# Mutating a nanobody against an ASCH domain-containing protein

The target, an ASCH domain-containing protein from Alphaproteobacteria: MVSCNFKKRFAEPILAGTKAQTIRANRKRHARPGELTHLFTGMRTKYCRRLGVSVCIEATPIRMDLRQGVVFCNDGWIRSQEDLDAFAVRDGFGCWDELVAFWAAEHPGIDEFDGMLIRWQPLVAADPLAIAGAAA

The starting nanobody, numbered sequentially rather than by an antibody scheme: EVQLLESGGGLVQPGGSLRLSCAASGRTSFLPKMAWFRQAPGKERELVSEIKNFGKATYADSVKGRFTISRDNSKNTLYLQMNSLKPEDTAVYYCNAVTFYNREEYEYWGQGTLVTVSS

Backbone model:
Amino acid sequence: MVSCNFKKRFAEPILAGTKAQTIRANRKRHARPGELTHLFTGMRTKYCRRLGVSVCIEATPIRMDLRQGVVFCNDGWIRSQEDLDAFAVRDGFGCWDELVAFWAAEHPGIDEFDGMLIRWQPLVAADPLAIAGAAA
Amino acid sequence: EVQLLESGGGLVQPGGSLRLSCAASGRTSFLPKMAWFRQAPGKERELVSEIKNFGKATYADSVKGRFTISRDNSKNTLYLQMNSLKPEDTAVYYCNAVTFYNREEYEYWGQGTLVTVSS
């Protein structure tokens, strides 16, 4: 079981299923395909909100060159504006430029970000919060 | 700019082995693709093996099981271990690399190293 915390802005895209991936810095342990992933905003605060539980379907190395505008993932790379914008939308942004601005604010001075792309099965008609509430 | 220098070619008898090296220098902080190509006399240059982004390797059918590509990122050096060599492996072997600068893709080639498999 792995818990993922998100900024408040990502709650609605995650619940709607339009965001079903996140890019995290490398660490000792990431979610693995088949593991349950618990999705939160405000974790470890009084405003904690559980968005849902889903299965991890992909965990793969990723490198983003924010200065050059290239994303390296799996065996390929994306660099056209159209493909970069589509990538950013899948990560919960409006376009690539919004993603880059977000990254610059969160990781000052980092032009090349190495990490892990984690994808989960999109939350759909399921009610993840009802599952958590049933445990009372 | 990236510069590629191959070494390790030579004359070997059928069934023998050789190890090719390709040293990369210059602007080499991240090379998302490196590959070995070969060109036999009178033939088109063909892909032998490549290694991408995060270490995944692929091979031409004609060399699977006999050749092994590897990369040492600390030395920016690409290797090709060639075992069970056959006369049809005779060719000039070229190192190839891809990088990006200013959103543009650039491809670089070495000068080549000759491998001759002959009794």

Every structure and binding effect described here was a computational prediction, not a measurement.

## 1. F30Y, F54Y and F100L

Relative to the starting design, F30Y, F54Y and F100L greatly weakened the predicted association with the target. The binder's F30 (CDR1), F54 (CDR2) and F100 (CDR3) had all rested against the target's F72. Around it, F30 reached R63, F54 covered P61 through R63 and C73, and F100 met V70, W77 and R79. The mutant had no reliable pose, so the loss could not be traced to either new hydroxyl or to the smaller leucine.

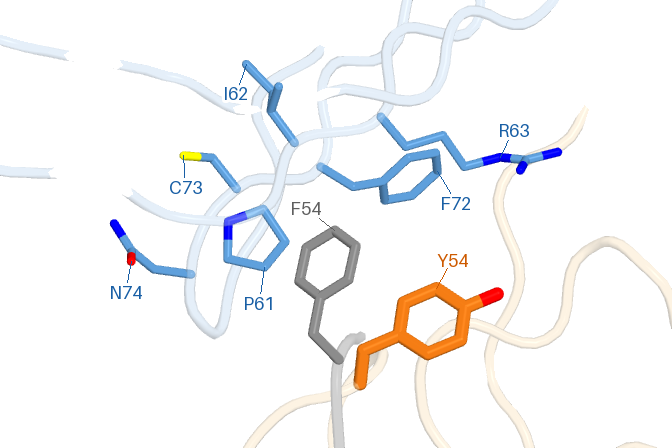
F54Y overlaid on the earlier pose near target P61, F72 and C73, with the old side chain gray, the new one orange and target residues blue. These views use one predicted model apiece and draw its polar contacts as dashes; the discussion ignores those that don't recur across predictions.

## 2. P32E, Y101L and R103H

P32E, Y101L and R103H raised a flag for a large predicted affinity loss. The binder's P32 had sat against target F72 and W77, while Y101 only grazed Q68. Binder R103 had hydrogen-bonded to Q68, R79 and Q81. No convincing complex emerged. A charge beside aromatic rings could have been costly, as could histidine's shorter reach, but the effects were not separated.

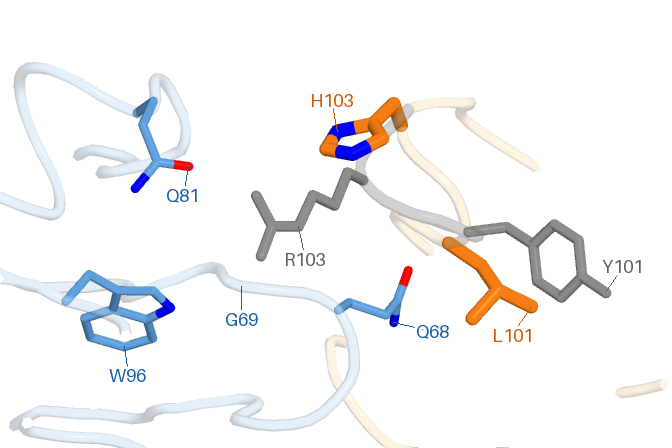
R103H and Y101L near target Q68, G69 and Q81.

## 3. P32E, K52P and F100V

P32E, K52P and F100V, when placed in the working design, shifted predicted binding very unfavorably, and the pose became uncertain. Binder P32 and F100 had shared the target's F72 and W77, and K52 in CDR2 had leaned on D75. Glutamate had now appeared in both mutants that altered P32, making it a suspect, though proline could also have strained CDR2 and valine may have been too short.

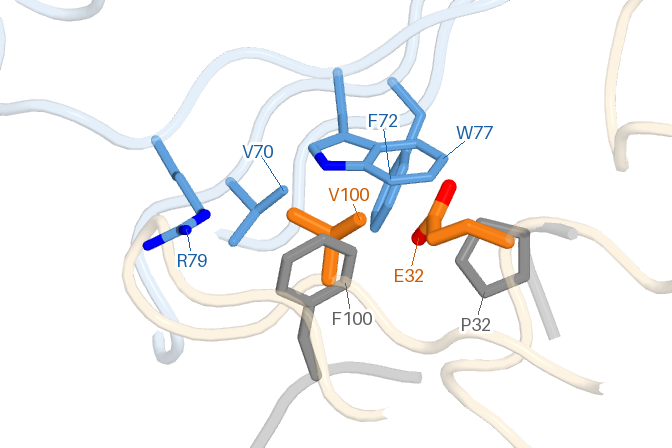
F100V and P32E overlaid on the earlier pose beside target V70, F72 and W77.

## 4. K52Y, N53Y and Y106V

With K52Y, N53Y and Y106V applied, predicted binding went up, and this mutant became the working design. Where lysine had touched only target D75, Y52 lay along D75, G76 and W77 and hydrogen-bonded to the D75 backbone. Y53 gave up asparagine's hydrogen bonds to the N74 and G76 backbone, and position 106 made no lasting contact either way.

Elsewhere, binder K56 gained contact with target N74 and E105 with W77, while F54 lost F72 and N102 lost its bond to Q68. The broad ring at 52 was a plausible source of the gain, but it was not tested alone.

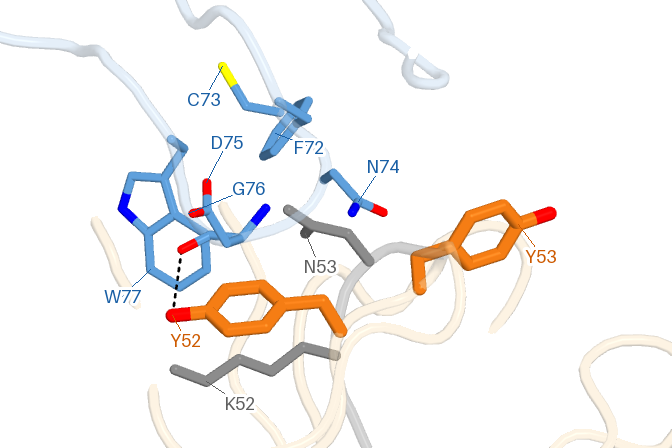
K52Y and N53Y beside target N74 through W77.

## 5. Y52K, T58K and V98I

Compared with the working design, Y52K, T58K and V98I produced much looser predicted binding. The restored lysine kept the bond to the target's D75 backbone and touched F72, but no longer covered G76 or W77. In CDR3, I98 lost valine's contact with W77, and position 58 stayed out of the interface.

Binder F100 also came off target F72, and new hydrogen bonds from binder S29 to target R63 and E112 did not rescue the mutant. Poorer coverage of W77 may have mattered more.

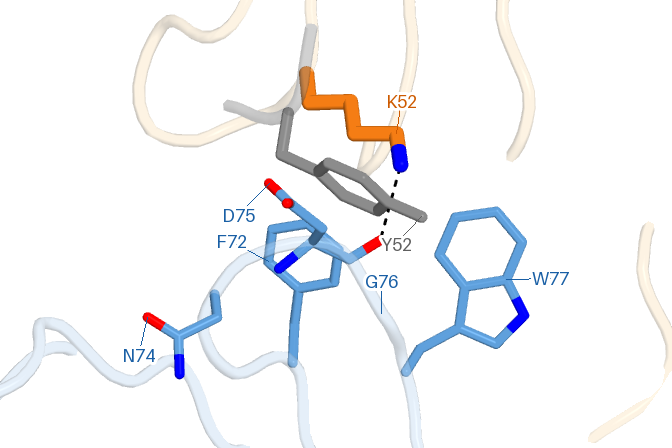
Y52K near target F72, D75 and W77.

## 6. K33H

With K33H in place, the target was predicted to be engaged far worse than by the working design. The binder's K33, in CDR1, had packed against target W77, and the histidine mutant had no dependable pose. Lysine's long, flexible chain can lie across an indole ring with its charge nearby, an arrangement that a short, mostly neutral histidine probably could not copy.

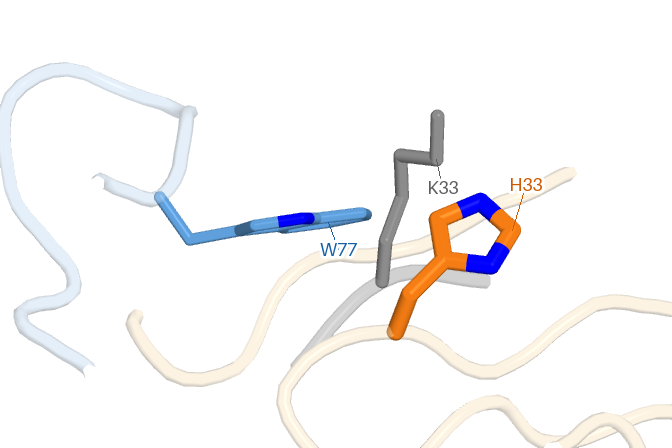
K33H beside target W77.

## 7. Y52F, K56P and Y101V

Relative to the working design, Y52F, K56P and Y101V strengthened the predicted association, and all three were carried forward. F52 still covered target D75, G76 and W77 without tyrosine's hydrogen bond, so that bond looked dispensable. P56 touched N74 and D75 as lysine had, and V101, like its predecessor, only brushed Q68.

Binder F54 regained target F72 and added N74. Proline might have steadied CDR2 in a better-fitting shape, although no single mutation could be credited.

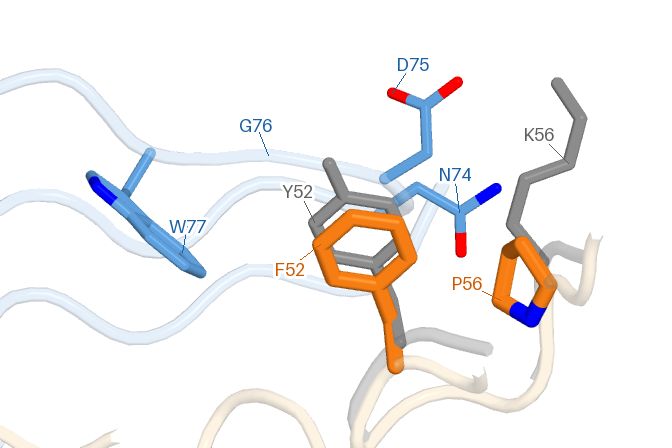
Y52F and K56P against target N74 through W77.

## 8. F52H

The flag on F52H was a large predicted affinity loss. Phenylalanine had spread over the target's D75, G76 and W77, whereas histidine gave no trustworthy complex. Glycine leaves the backbone exposed for a flat side chain to lie on, but flatness was apparently not enough. The smaller, more polar ring may have been harder to bury there.

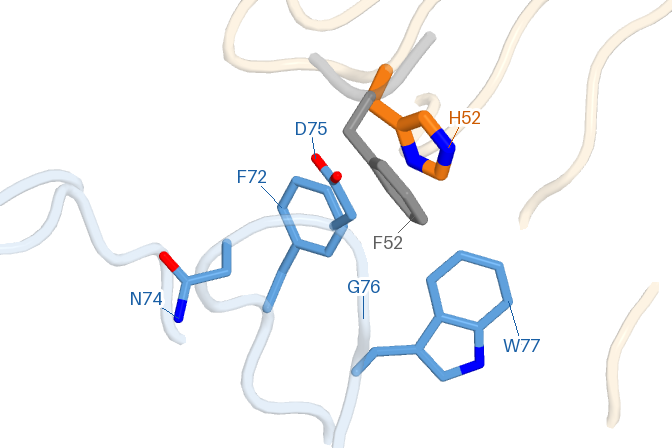
F52H near target D75, G76 and W77.

## 9. F100Y

F100Y, placed in the working design, moved predicted binding sharply in the unfavorable direction. The binder's F100 had nestled among target V70, F72, W77 and R79, and adding just a hydroxyl left the pose unresolved. This mostly hydrophobic spot likely had neither the room nor a hydrogen-bond partner for it.

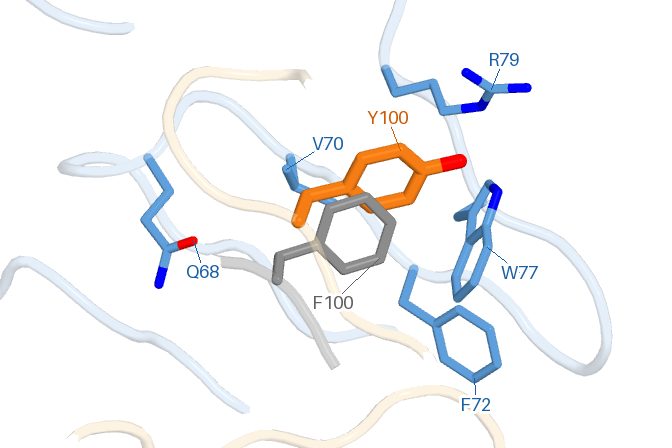
F100Y among target V70, F72, W77 and R79.

## 10. K33I

When K33I was applied, predicted binding went far down. The lysine's contact with target W77 gave way to a mutant that could not be placed with confidence. Isoleucine is greasy but short and branched near the backbone. Together with K33H, this suggested that reach, and perhaps charge, counted for more here than hydrophobicity alone.

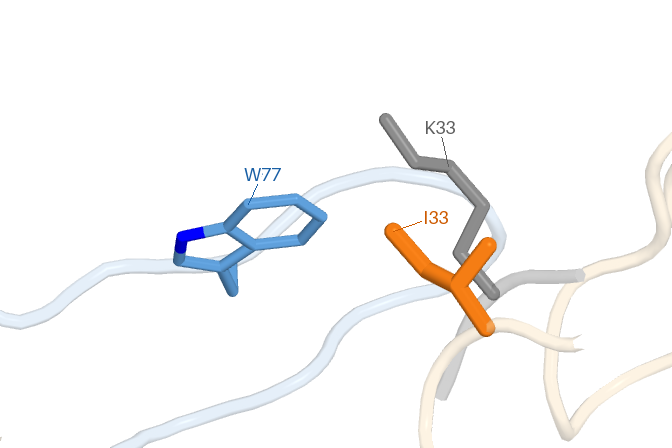
K33I next to target W77.

## 11. F52K

F52K, compared with the working design, gave much looser predicted binding and no credible pose. Lysine had been accommodated here in the starting design, where it touched target D75, but the neighboring binder residues had since changed. In this setting, a possible attraction to the aspartate apparently could not replace a ring spanning D75, G76 and W77.

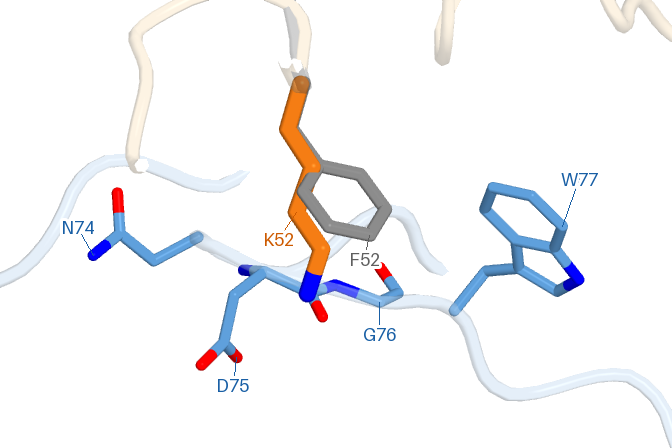
F52K overlaid on the earlier pose near target D75, G76 and W77.

## 12. F100W

With F100W in place, modelled engagement of the target was far worse than with the working design. Phenylalanine had fitted against target V70, F72, W77 and R79, but tryptophan yielded no settled arrangement. Both enlargements of this side chain had now fared badly, which pointed to a size limit.

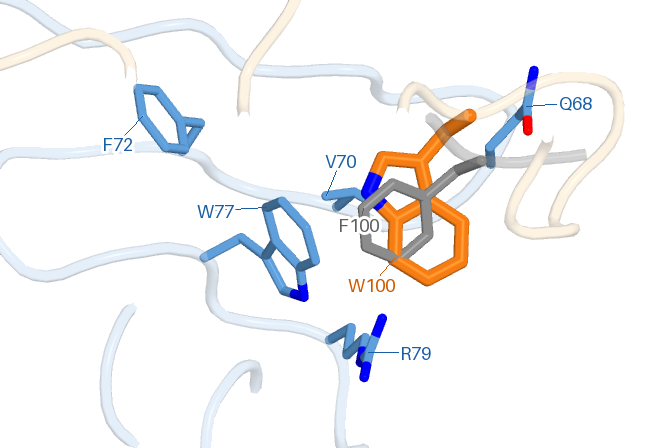
F100W near target V70, F72, W77 and R79.

## 13. F54L

Relative to the working design, F54L greatly weakened the predicted association. Leucine touched the same target residues as phenylalanine: P61, I62, F72 and C73 on the strands, and N74 in the adjoining loop. The contacts therefore did not explain the loss. A flat ring may simply have fitted this surface more closely than a branched chain.

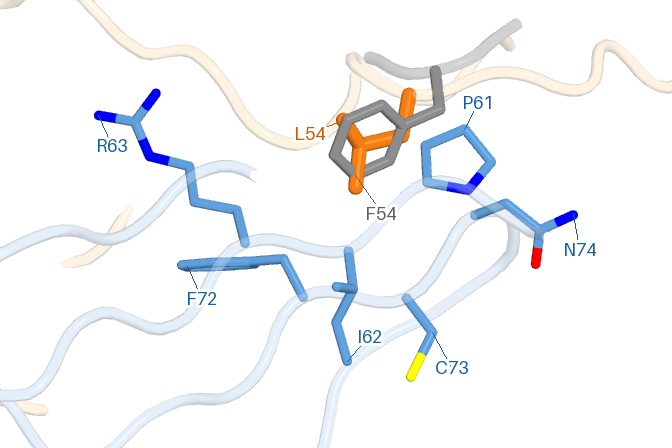
F54L against target P61, I62, F72, C73 and N74.

## 14. F52I, F100H and N102L

F52I, F100H and N102L were flagged for a large predicted affinity loss, with no reliable pose. The mutations removed the binder's ring over target D75 through W77, put a polar ring into the hydrophobic spot by V70 and F72, and replaced a residue whose backbone bonded to Q68. The first two seemed the likelier culprits, since leucine retains the same backbone groups, but none was isolated.

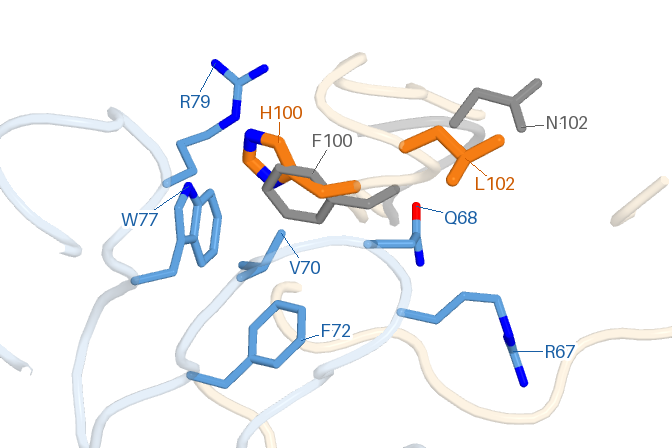
F100H and N102L overlaid on the earlier pose near target Q68, V70, F72 and W77.

## 15. F30W, P56S and V98N

Introducing F30W, P56S and V98N shifted predicted binding very unfavorably. W30 kept phenylalanine's contacts with target R63 and F72. S56 held on to D75 but lost N74, and N98 no longer made steady contact with W77. A more flexible CDR2 or the loss of valine's hydrophobic contact could have been responsible, and the larger ring at 30 could not be cleared either.

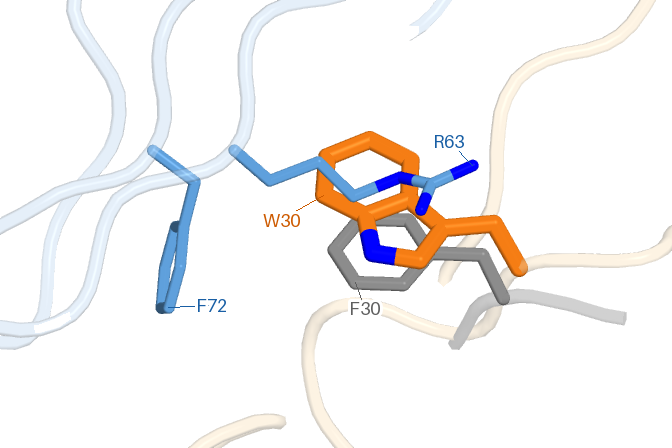
F30W beside target R63 and F72.

## 16. K33Y, F52Y and V106I

With K33Y, F52Y and V106I applied, predicted binding went down, though less steeply than in the other losses. Y33 still packed on target W77, Y52 still covered D75 through W77, and I106 stayed clear of the target. These unchanged contacts offered no explanation. Unlike the histidine and isoleucine mutants at 33, this one kept a pose, perhaps because tyrosine was long enough to reach W77.

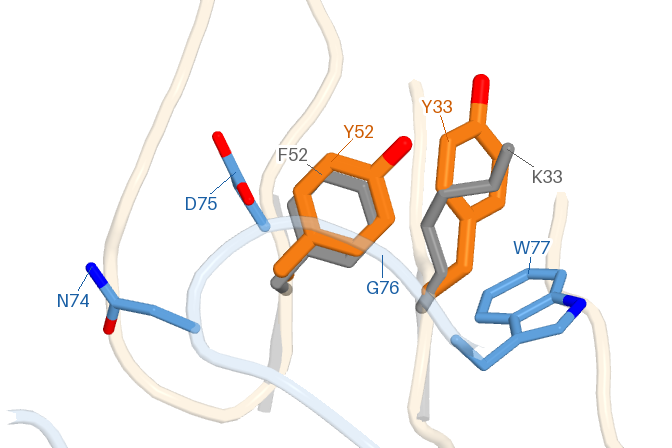
F52Y and K33Y near target D75, G76 and W77.

## 17. F54I

Against the working design, F54I produced much looser predicted binding. Isoleucine retained target P61, I62, F72 and C73 but exchanged N74 for R63. Its binder neighbors suffered too: F52 lost D75, and P56 lost both N74 and D75. Branching near the backbone may have nudged CDR2 off this target loop, and the similar outcome with leucine suggested that the ring itself mattered.

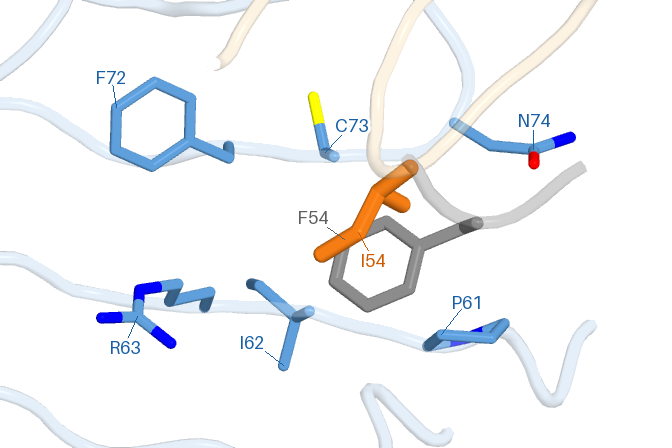
F54I near target P61 through R63 and F72 through N74.

## 18. F100L

With F100L in place, the target was predicted to be engaged better than by the working design, and the mutation was kept. Leucine preserved the packing on target V70, F72 and W77, let go of R79 and added a backbone hydrogen bond to Q68. Binder R103 traded its packing on Q68 for G69 and R79, and gained a bond to the G69 backbone.

The smaller side chain probably let CDR3 settle more closely. F100L had also been part of the first mutant, so that loss likely came from the accompanying tyrosines or the different background.

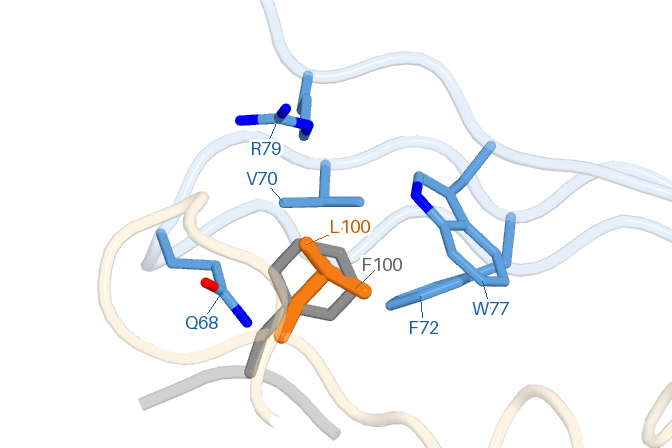
F100L among target Q68, V70, F72, W77 and R79.

## What this target wants from a binder

The best design overall was the last mutant: EVQLLESGGGLVQPGGSLRLSCAASGRTSFLPKMAWFRQAPGKERELVSEIFYFGPATYADSVKGRFTISRDNSKNTLYLQMNSLKPEDTAVYYCNAVTLVNREEVEYWGQGTLVTVSS

It differed from the start by K52F, N53Y, K56P, F100L, Y101V and Y106V. It was predicted to bind far better, through a confidently modelled interface.

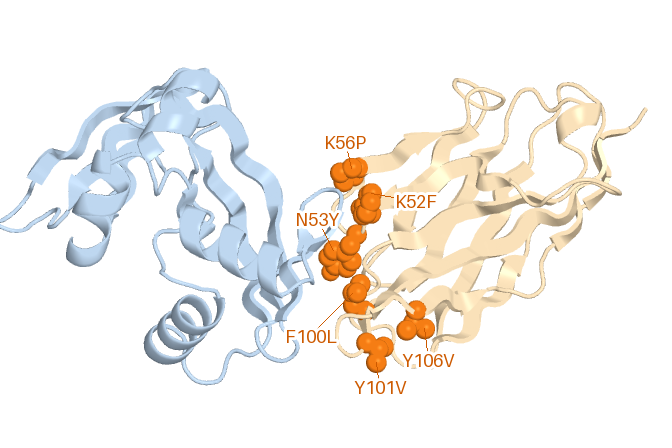
The whole final complex, with the target pale blue, the binder pale orange and side chains that differ from the start as orange spheres.

The predictions favored close packing around the target's F72 and W77. In CDR1, that meant keeping F30, P32 and the long side chain of K33. In CDR2, they favored phenylalanine at 52 over target D75 through W77, with tyrosine also workable, and phenylalanine at 54 across the strands. Proline at 56 suited the N74 and D75 loop, though it was never tested alone.

In CDR3, the favored pattern was valine at 98 and a compact hydrophobic residue at 100, where leucine beat phenylalanine. Polar contacts completed the site: binder N102 and R103 bonded to target Q68, R103 also reached G69, R79 and Q81, and binder E104 and E105 formed salt bridges with R79.

The clearest things to avoid, in these predictions, were histidine or isoleucine at 33, histidine or lysine at 52, leucine or isoleucine at 54, and tyrosine or tryptophan at 100. Glutamate at 32 and replacements for V98 also looked unfavorable, but were only seen alongside other mutations.